Mutating a minibinder against a disulfide bond chaperone

The target is a disulfide bond chaperone from Pseudomonadota.

Target sequence: MSTTPVTDNSFRFLFEDADVRGETVALQHVLQDLYAAHPYGDGVKRLLGEFAAATVVISNNLKFQGRVVLQGRSDGPISLVMVECSSEGQVRGLARGELDAPVGPLSSLLPSGVLTLTIEPDVGQRYQGIIAVQRDELCDVLSDYFEQSEQLATKFWLSTGDGAAAALMLQQLPKQLVPDETVRFDQWQTLCALADTVTTDELLTIDTDRLLYRLFNEWTVKRFEPKGIRFECNCSSERSLNAIRLLPEHEITELFEEQETVTMNCEMCSRNYSYSLTDVRPEEEHTLH

Starting binder sequence: MAEKKIVLIGANGLSARQAFRIWRELRRRGLEVELRFDPDSDGFTLTVTVPEDEDLDVKEYER

Predicted starting complex, target first:
Amino acid sequence: MSTTPVTDNSFRFLFEDADVRGETVALQHVLQDLYAAHPYGDGVKRLLGEFAAATVVISNNLKFQGRVVLQGRSDGPISLVMVECSSEGQVRGLARGELDAPVGPLSSLLPSGVLTLTIEPDVGQRYQGIIAVQRDELCDVLSDYFEQSEQLATKFWLSTGDGAAAALMLQQLPKQLVPDETVRFDQWQTLCALADTVTTDELLTIDTDRLLYRLFNEWTVKRFEPKGIRFECNCSSERSLNAIRLLPEHEITELFEEQETVTMNCEMCSRNYSYSLTDVRPEEEHTLH
Amino acid sequence: MAEKKIVLIGANGLSARQAFRIWRELRRRGLEVELRFDPDSDGFTLTVTVPEDEDLDVKEYER
């Protein structure tokens, strides 16, 4: 029996005796890739890690191909924090502002901040929710939002530490198994109270099956196969090269007069690209368009 | 010697024309300039490293 947690994965689960589902998320290598893009201090790493775990959990609720973006903006130390996760588990993100900001409450990093939750299906109408930052913890901000938005009741638990991030989420489902509203309410309150006992260390370090047993052993829980989560940026050499090719021809020539190559990095992931004049202006038969 | 970084960015990033013009000018001043591509806008940003006792008029370059 393995006790090593599975990281960079999410797990869905259901309760057999309640109209409640849940998810767990554990991220480690995804965060290494996110953190490599810029020289983030510990405060920003915590913020990004929590945003990443939350965004992944929310993305697993998609019934369609698409993506979820969780974005925070403020006039404070962090002007922007953004994480995107596709329905395929592809994650990217960044933060801007005082990147060496110390660890602190969400309201200190994003004072009077506004979060935007965007759900963008590949086909169909996008949804965008606007969320005021009125709590010290992201999990509380998101839980309050779902409670107020007339969506299914949803509660979040988020943790970060030692280059890892993790999430637990519970969501009430439409009536199916339990029609009695008093019983439904009591079950929801009980399950949330059990989940409230989770510690940061448990969420970050204990494998999902052990965690679910620790929290919910008096319930019958069905856990589904894990979904892999990975870092994926949408940059490419083609896109950056095409941006250079929009320059007038004489400006391209001037650009390469003083150096043999032009080097740039992706703003999202810091991947390095280098181009020569030949790369930008291929041979005659290929340069006219 | 202590150094600081200044970021030049427009509302949707700098155009290639703006970015490369500024990049060449700053490099000719002997400054370390990092050219960054933004895949969301297909625009650019510049990160300039300057000594802490020097100043750079960011507004002059971001127009």
């Amino acid at each position: 029996m393995s006790t090593t947690p599975v990281t960079d994965n999410s797990f869905r689960f259901l309760f057999e005796d309640a109209d409640v589902r849940g998810e767990t998320v554990a991220l480690q290598h995804v965060l290494q890739d996110l953190y490599a893009a810029h020289p983030y201090g510990d405060g920003v790493k915590r913020l990004l890690g929590e945003f990443a775990a939350a965004t992944v959990v929310i993305s697993n609720n998609l019934k369609f191909q698409g993506r979820v973006v969780l974005q925070g903006r403020s006039d404070g130390p962090i002007s922007l924090v953004m994480v995107e996760c596709s329905s395929e588990g592809q994650v990217r993100g960044l933060a801007r502002g005082e990147l060496d900001a110390p660890v602190g409450p969400l309201s200190s990093l994003l004072p009077s901040g506004v979060l935007t939750l965007t759900i963008e299906p590949d086909v169909g109408q996008r949804y965008q929710g606007i969320i005021a930052v009125q709590r010290d913890e992201l999990c509380d901000v998101l839980s309050d939002y779902f409670e107020q938005s007339e969506q299914l009741a949803t509660k979040f638990w988020l943790s970060t530490g030692d280059g890892a991030a993790a999430a637990l989420m519970l969501q009430q489902l439409p009536k199916q198994l339990v029609p009695d509203e008093t019983v439904r309410f009591d079950q929801w309150q009980t399950l949330c109270a059990l989940a409230d006992t989770v510690t940061t260390d448990e969420l970050l370090t204990i494998d999902t099956d052990r965690l679910l047993y620790r929290l919910f052993n008096e319930w019958t829980v069905k856990r589904f196969e894990p979904k892999g989560i990975r870092f994926e940026c949408n940059c490419s050499s083609e896109r950056s090269l095409n941006a250079i090719r929009l320059l007038p021809e004489h400006e391209i020539t001037e650009l390469f007069e003083e150096q043999e190559t032009v080097t740039m990095n992706c703003e999202m992931c810091s991947r390095n690209y280098s181009y020569s004049l030949t790369d930008v202006r291929p041979e005659e038969e290929h340069t006219l368009h | 010697m202590a150094e600081k970084k200044i970021v030049l960015i427009g509302a949707n990033g700098l155009s290639a024309r703006q970015a490369f013009r500024i990049w060449r000018e700053l490099r000719r001043r002997g400054l370390e300039v990092e050219l960054r591509f933004d895949p969301d806008s297909d625009g650019f940003t510049l990160t300039v490293t300057v000594p802490e006792d020097e100043d750079l008029d960011v507004k002059e370059y971001e127009r």

All structures and binding outcomes here are computed predictions, not measurements.

Variant 1 applies p.Phe20Trp + p.Arg24Leu to the starting binder, the first incumbent. Predicted affinity is far lower. In the binder's helix, Phe20 lies against target Ile244, Leu247, Leu255 and Val262, while Arg24 forms a salt bridge with target Glu254. The variant cannot be placed reliably on the target. Tryptophan may be too bulky for this hydrophobic patch, and leucine cannot keep the salt bridge, so either could be responsible.

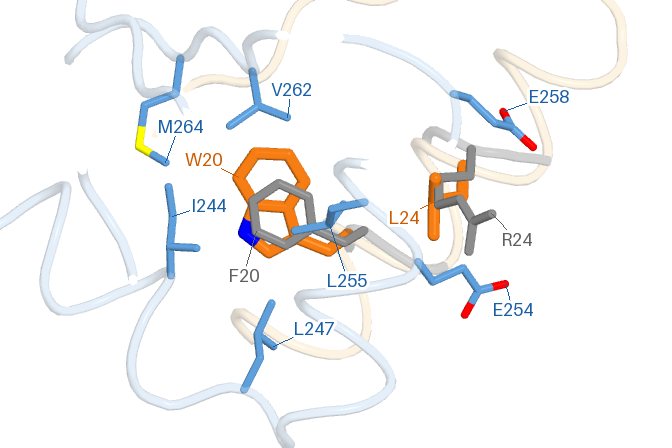
Binder p.Phe20Trp + p.Arg24Leu near target Leu247, Glu254 and Leu255, with old side chains gray, new ones orange and target residues blue. Each close-up shows one of several predicted models, with close polar atoms joined by dashes; a bond that most other predictions lack is treated as absent in the text.

Variant 2, p.Phe20Tyr + p.Asp42Glu, sends computed binding sharply down and yields no dependable complex. Tyrosine would bring a hydroxyl into the nonpolar patch, where it may be costly to bury. Glutamate keeps the charge of binder Asp42, on the third strand, but its extra length could disturb the salt bridge to target Arg239.

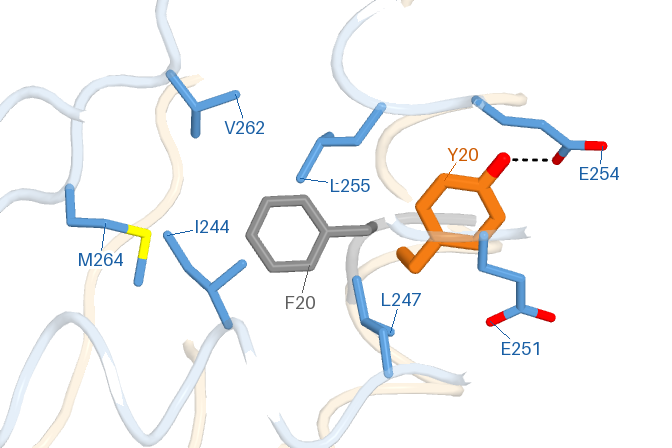
Binder p.Phe20Tyr among target Ile244, Leu247, Leu255 and Val262.

With p.Phe37Lys + p.Thr45His, variant 3, predicted binding is greatly reduced. Binder Phe37, on the second strand, makes backbone hydrogen bonds with target Asn265 and Glu267 and rests against target Arg239 and Ser240. Binder Thr45 also hydrogen-bonds to that glutamate. The variant's placement is uncertain, but lysine plausibly trades aromatic packing for repulsion by the arginine, and histidine may not reproduce the threonine's bond.

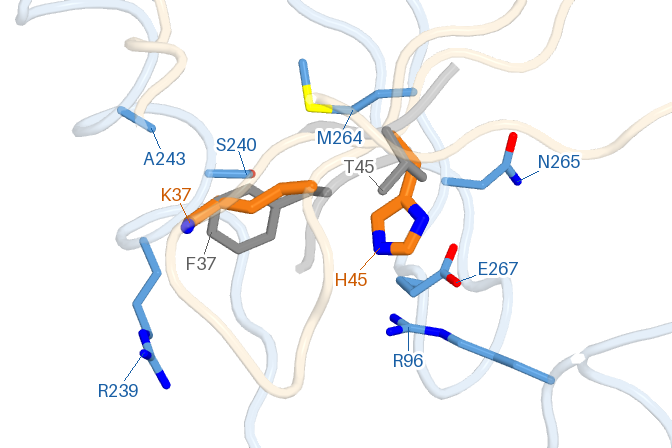
Binder p.Phe37Lys + p.Thr45His overlaid on the incumbent's pose, near target Arg239, Ser240 and Glu267.

Variant 4 carries p.Arg17Lys + p.Phe37Gln, and its predicted affinity is much lower, again without a trustworthy binding mode. Binder Arg17, in the helix, touches target Leu247 and Pro248 and pairs with target Glu251. Lysine preserves that charge, so losing the ring at binder position 37 seems the likelier cause, though it is not tested alone.

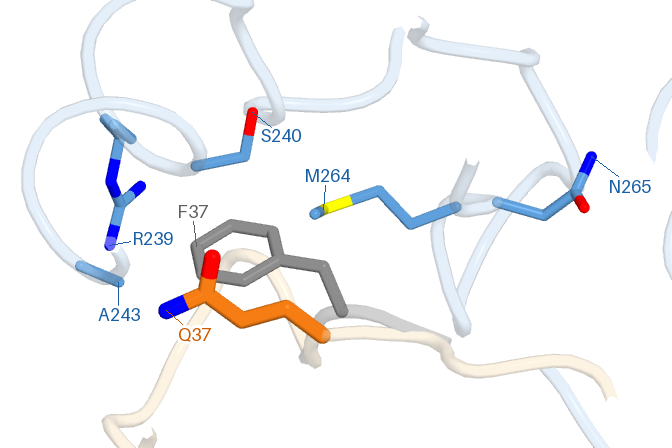
Binder p.Phe37Gln overlaid on the incumbent's pose, near target Arg239, Ser240 and Met264.

Variant 5 is p.Arg17Tyr + p.Asp40Pro + p.Phe44Asn. Computed binding goes down. Binder Tyr17 still meets target Leu247 and Glu251 but cannot form a salt bridge. Proline in the binder's loop gives up the ion pair with target Arg92, and binder Asn44 loses the phenylalanine's contact with target Ala243 and Met264. Any of these losses may contribute.

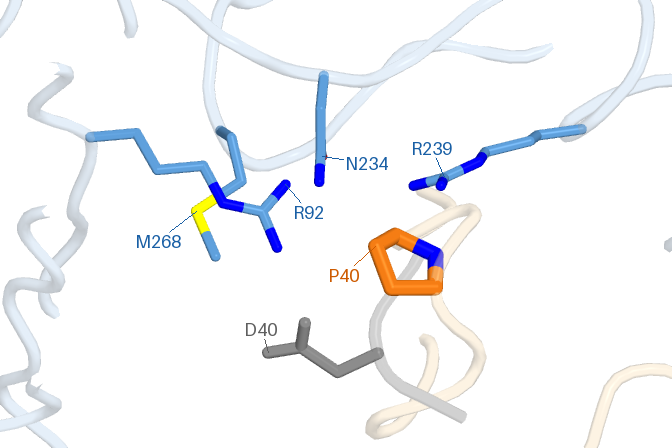
Binder p.Asp40Pro beside target Arg92 and Arg239.

Variant 6 has the single mutation p.Asp38Phe, and predicted binding is improved. The aspartate, on the binder's second strand, only grazes target Arg96 and Glu267, whereas phenylalanine settles against target Met82 and Leu94. Covering these nonpolar strand residues is the likely benefit. Binder Ala11 also gains a backbone hydrogen bond to target Arg96, although binder Arg36 loses hydrogen bonds. This variant becomes the incumbent.

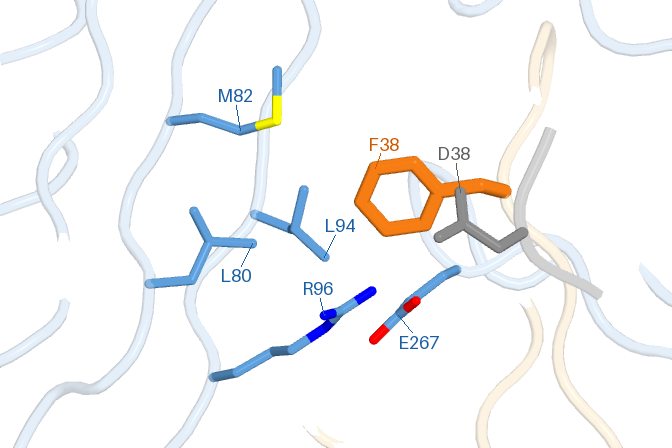
Binder p.Asp38Phe with target Met82, Leu94, Arg96 and Glu267.

For variant 7, p.Gly13Ala + p.Phe20Ala + p.Arg27Lys, computed binding falls steeply, and no reliable arrangement emerges. Binder Gly13 has no lasting target contact, and binder Arg27 hydrogen-bonds to target Gln259. Alanine at binder position 20 would leave the hydrophobic patch largely uncovered, making it the leading suspect.

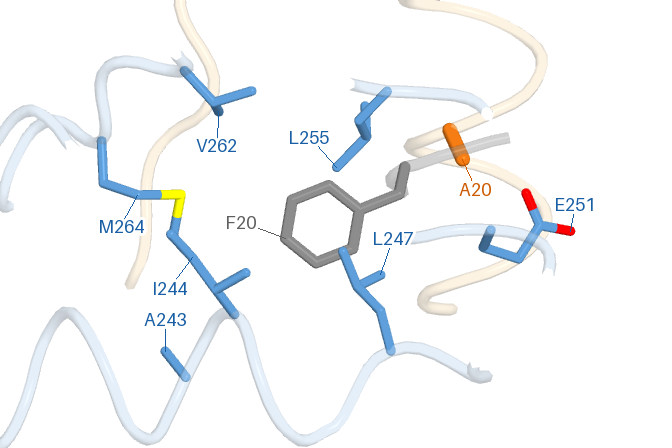
Binder p.Phe20Ala facing target Ile244, Leu247, Leu255 and Met264.

Variant 8 combines p.Phe38Tyr + p.Phe44Met and has higher predicted affinity. Binder Tyr38 keeps target Met82 and Leu94, and adds contact with target Met268 and a backbone hydrogen bond to target Arg239. On the binder's third strand, position 44 switches from target Ala243 to Met264, perhaps helped by methionine's flexibility. Binder Ile6 also picks up target His38 and Pro39. Broader packing may explain the gain, and both mutations pass into the incumbent.

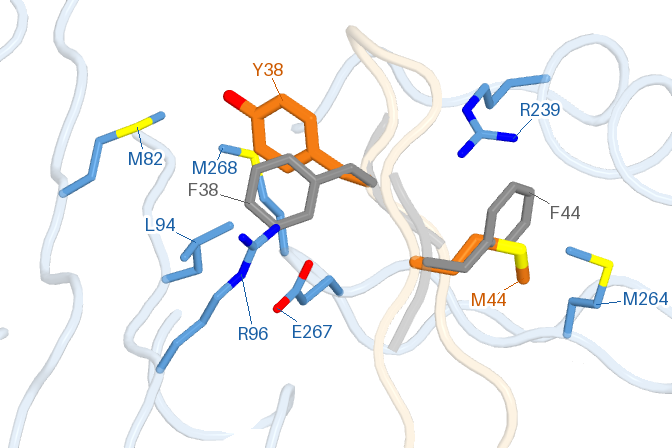
Binder p.Phe38Tyr + p.Phe44Met with target Met82, Leu94, Met264 and Met268.

Variant 9, p.Arg28Gly, leaves predicted binding essentially unchanged. The binder's helix loses a salt bridge to target Glu258, while binder Asp42 gains one to target Arg239. The lost pair may be worth little, or may be offset. The incumbent keeps Arg28.

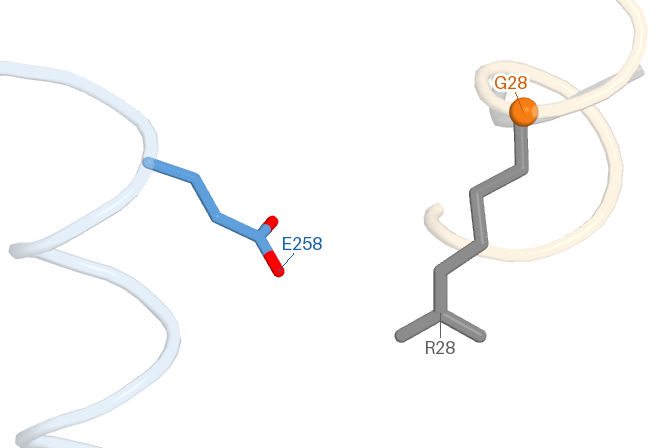
Binder p.Arg28Gly opposite target Glu258.

In variant 10, p.Asn12Asp + p.Glu34Leu + p.Asp42Gly, computed binding goes up. Binder Leu34 lies against target Asn265, which the glutamate hardly reached. Binder residue 12 stays at the fringe of target Arg96, and binder residue 42 exchanges a backbone hydrogen bond to target Arg239 for a glancing contact with target Ala243. New hydrogen bonds join binder Arg36 to target Ala37 and Asn265, and binder Asp40 to target Asn234. A snugger second strand and loop may be the reason, but no single mutation can be credited. The incumbent takes all three.

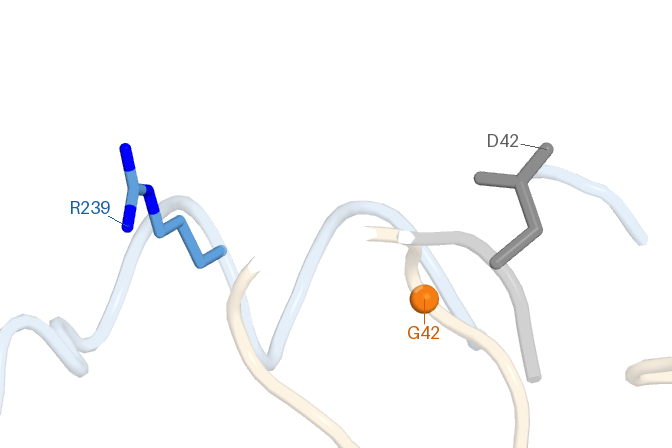
Binder p.Asp42Gly next to target Arg239.

Variant 11, p.Ile9Val + p.Arg17Glu + p.Phe20Val, has lower predicted affinity. Binder Glu17 puts a negative charge beside target Glu251, where arginine made a salt bridge. Binder Val20 reaches only target Leu247, abandoning the rest of the patch. Repulsion and lost packing probably both matter, while binder position 9 has little contact either way.

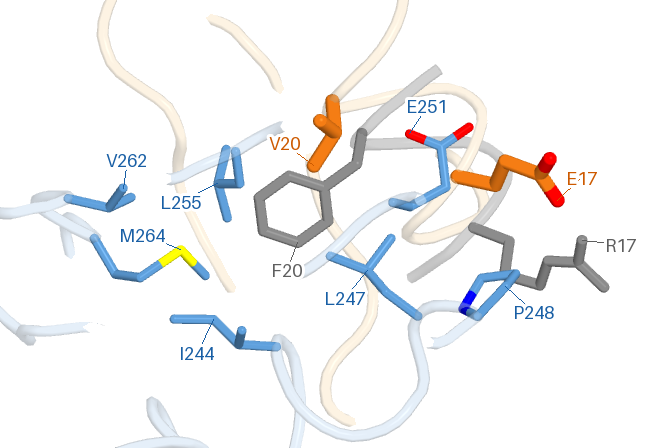
Binder p.Phe20Val + p.Arg17Glu near target Leu247, Glu251 and Leu255.

Variant 12 introduces p.Ala11Pro + p.Thr45Ser. Predicted binding is reduced. Proline, which restricts the backbone and lacks an amide hydrogen, loses the binder loop's hydrogen bond to target Arg96. Binder Thr45 sits against target Arg96 and Glu267 and bonds to the latter, whereas serine only brushes that glutamate. Either loss could loosen this region.

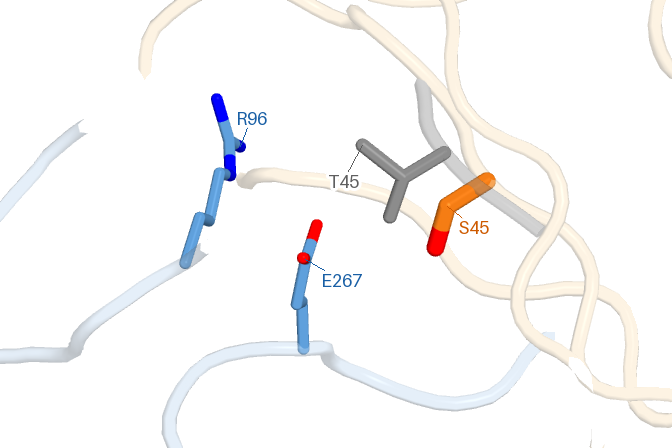
Binder p.Thr45Ser beside target Arg96 and Glu267.

With p.Ala16Pro + p.Arg17Glu + p.Tyr38Phe, variant 13, computed binding goes down. Binder Phe38 keeps the tyrosine's contacts with target Met82, Leu94 and Met268, which points toward the helix mutations. Binder Glu17 again faces the like charge of target Glu251, and binder Pro16 loses contact with target Leu247 and may distort the helix.

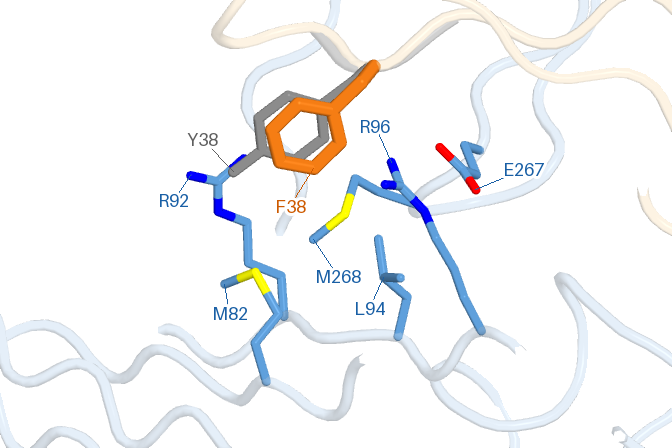
Binder p.Tyr38Phe against target Met82, Leu94 and Met268.

Variant 14 is p.Ile9Val + p.Gly10Arg + p.Thr45Ser, and predicted affinity is lower. Binder Arg10 gains a salt bridge to target Glu267 but brings positive charge close to target Arg96, which the loop glycine merely skimmed. Binder Ser45 keeps the hydrogen bond to target Glu267 without the threonine's packing, and binder Val9 makes no stable contact. Repulsion and lost packing may outweigh the new ion pair.

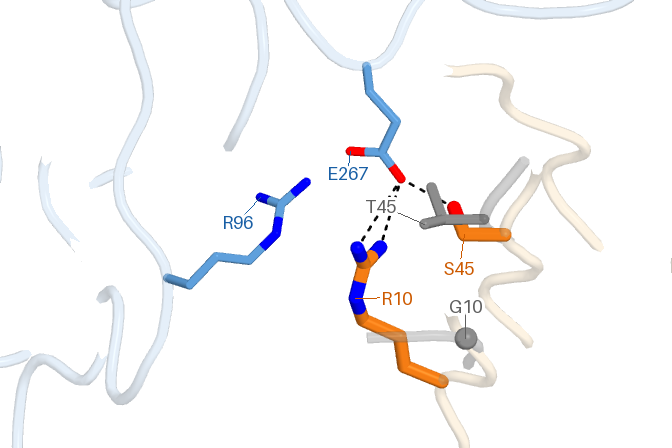
Binder p.Thr45Ser + p.Gly10Arg around target Arg96 and Glu267.

The best design overall is variant 10, which carries p.Asn12Asp + p.Glu34Leu + p.Asp38Tyr + p.Asp42Gly + p.Phe44Met relative to the start. Its predicted affinity is far higher than the starting binder's, and its interface is modelled with confidence.

Final binder sequence: MAEKKIVLIGADGLSARQAFRIWRELRRRGLEVLLRFYPDSGGMTLTVTVPEDEDLDVKEYER

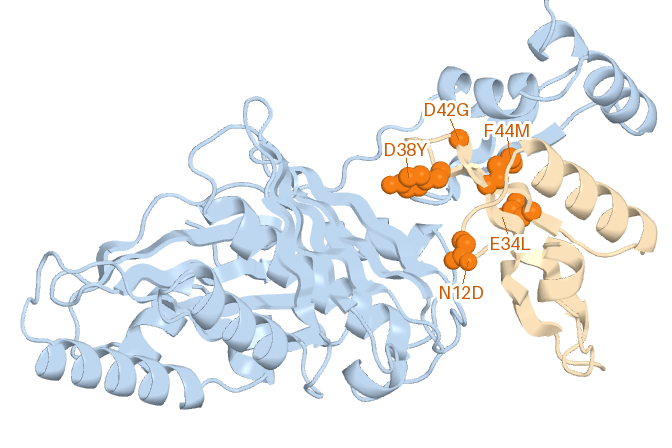
The whole final complex, with the target pale blue, the binder pale orange and side chains that differ from the start as orange spheres.

Against this target, the predictions favor a binder that pairs its second strand with the backbone of target Asn265 and Glu267 and covers the nonpolar surfaces nearby. That means phenylalanine at binder positions 20 and 37, and an aromatic ring at 38 over target Met82 and Leu94, the only gain traced to a single mutation. On evidence from combined mutations, they also favor binder Leu34 and Met44 for packing, Arg17 opposite target Glu251, Asp40 near target Arg92, and Ala11 and Thr45 by target Arg96. They disfavor variants that shrink, enlarge or add polarity to binder Phe20, make position 37 polar, introduce proline at 11, 16 or 40, or set a like charge beside target Glu251 or Arg96.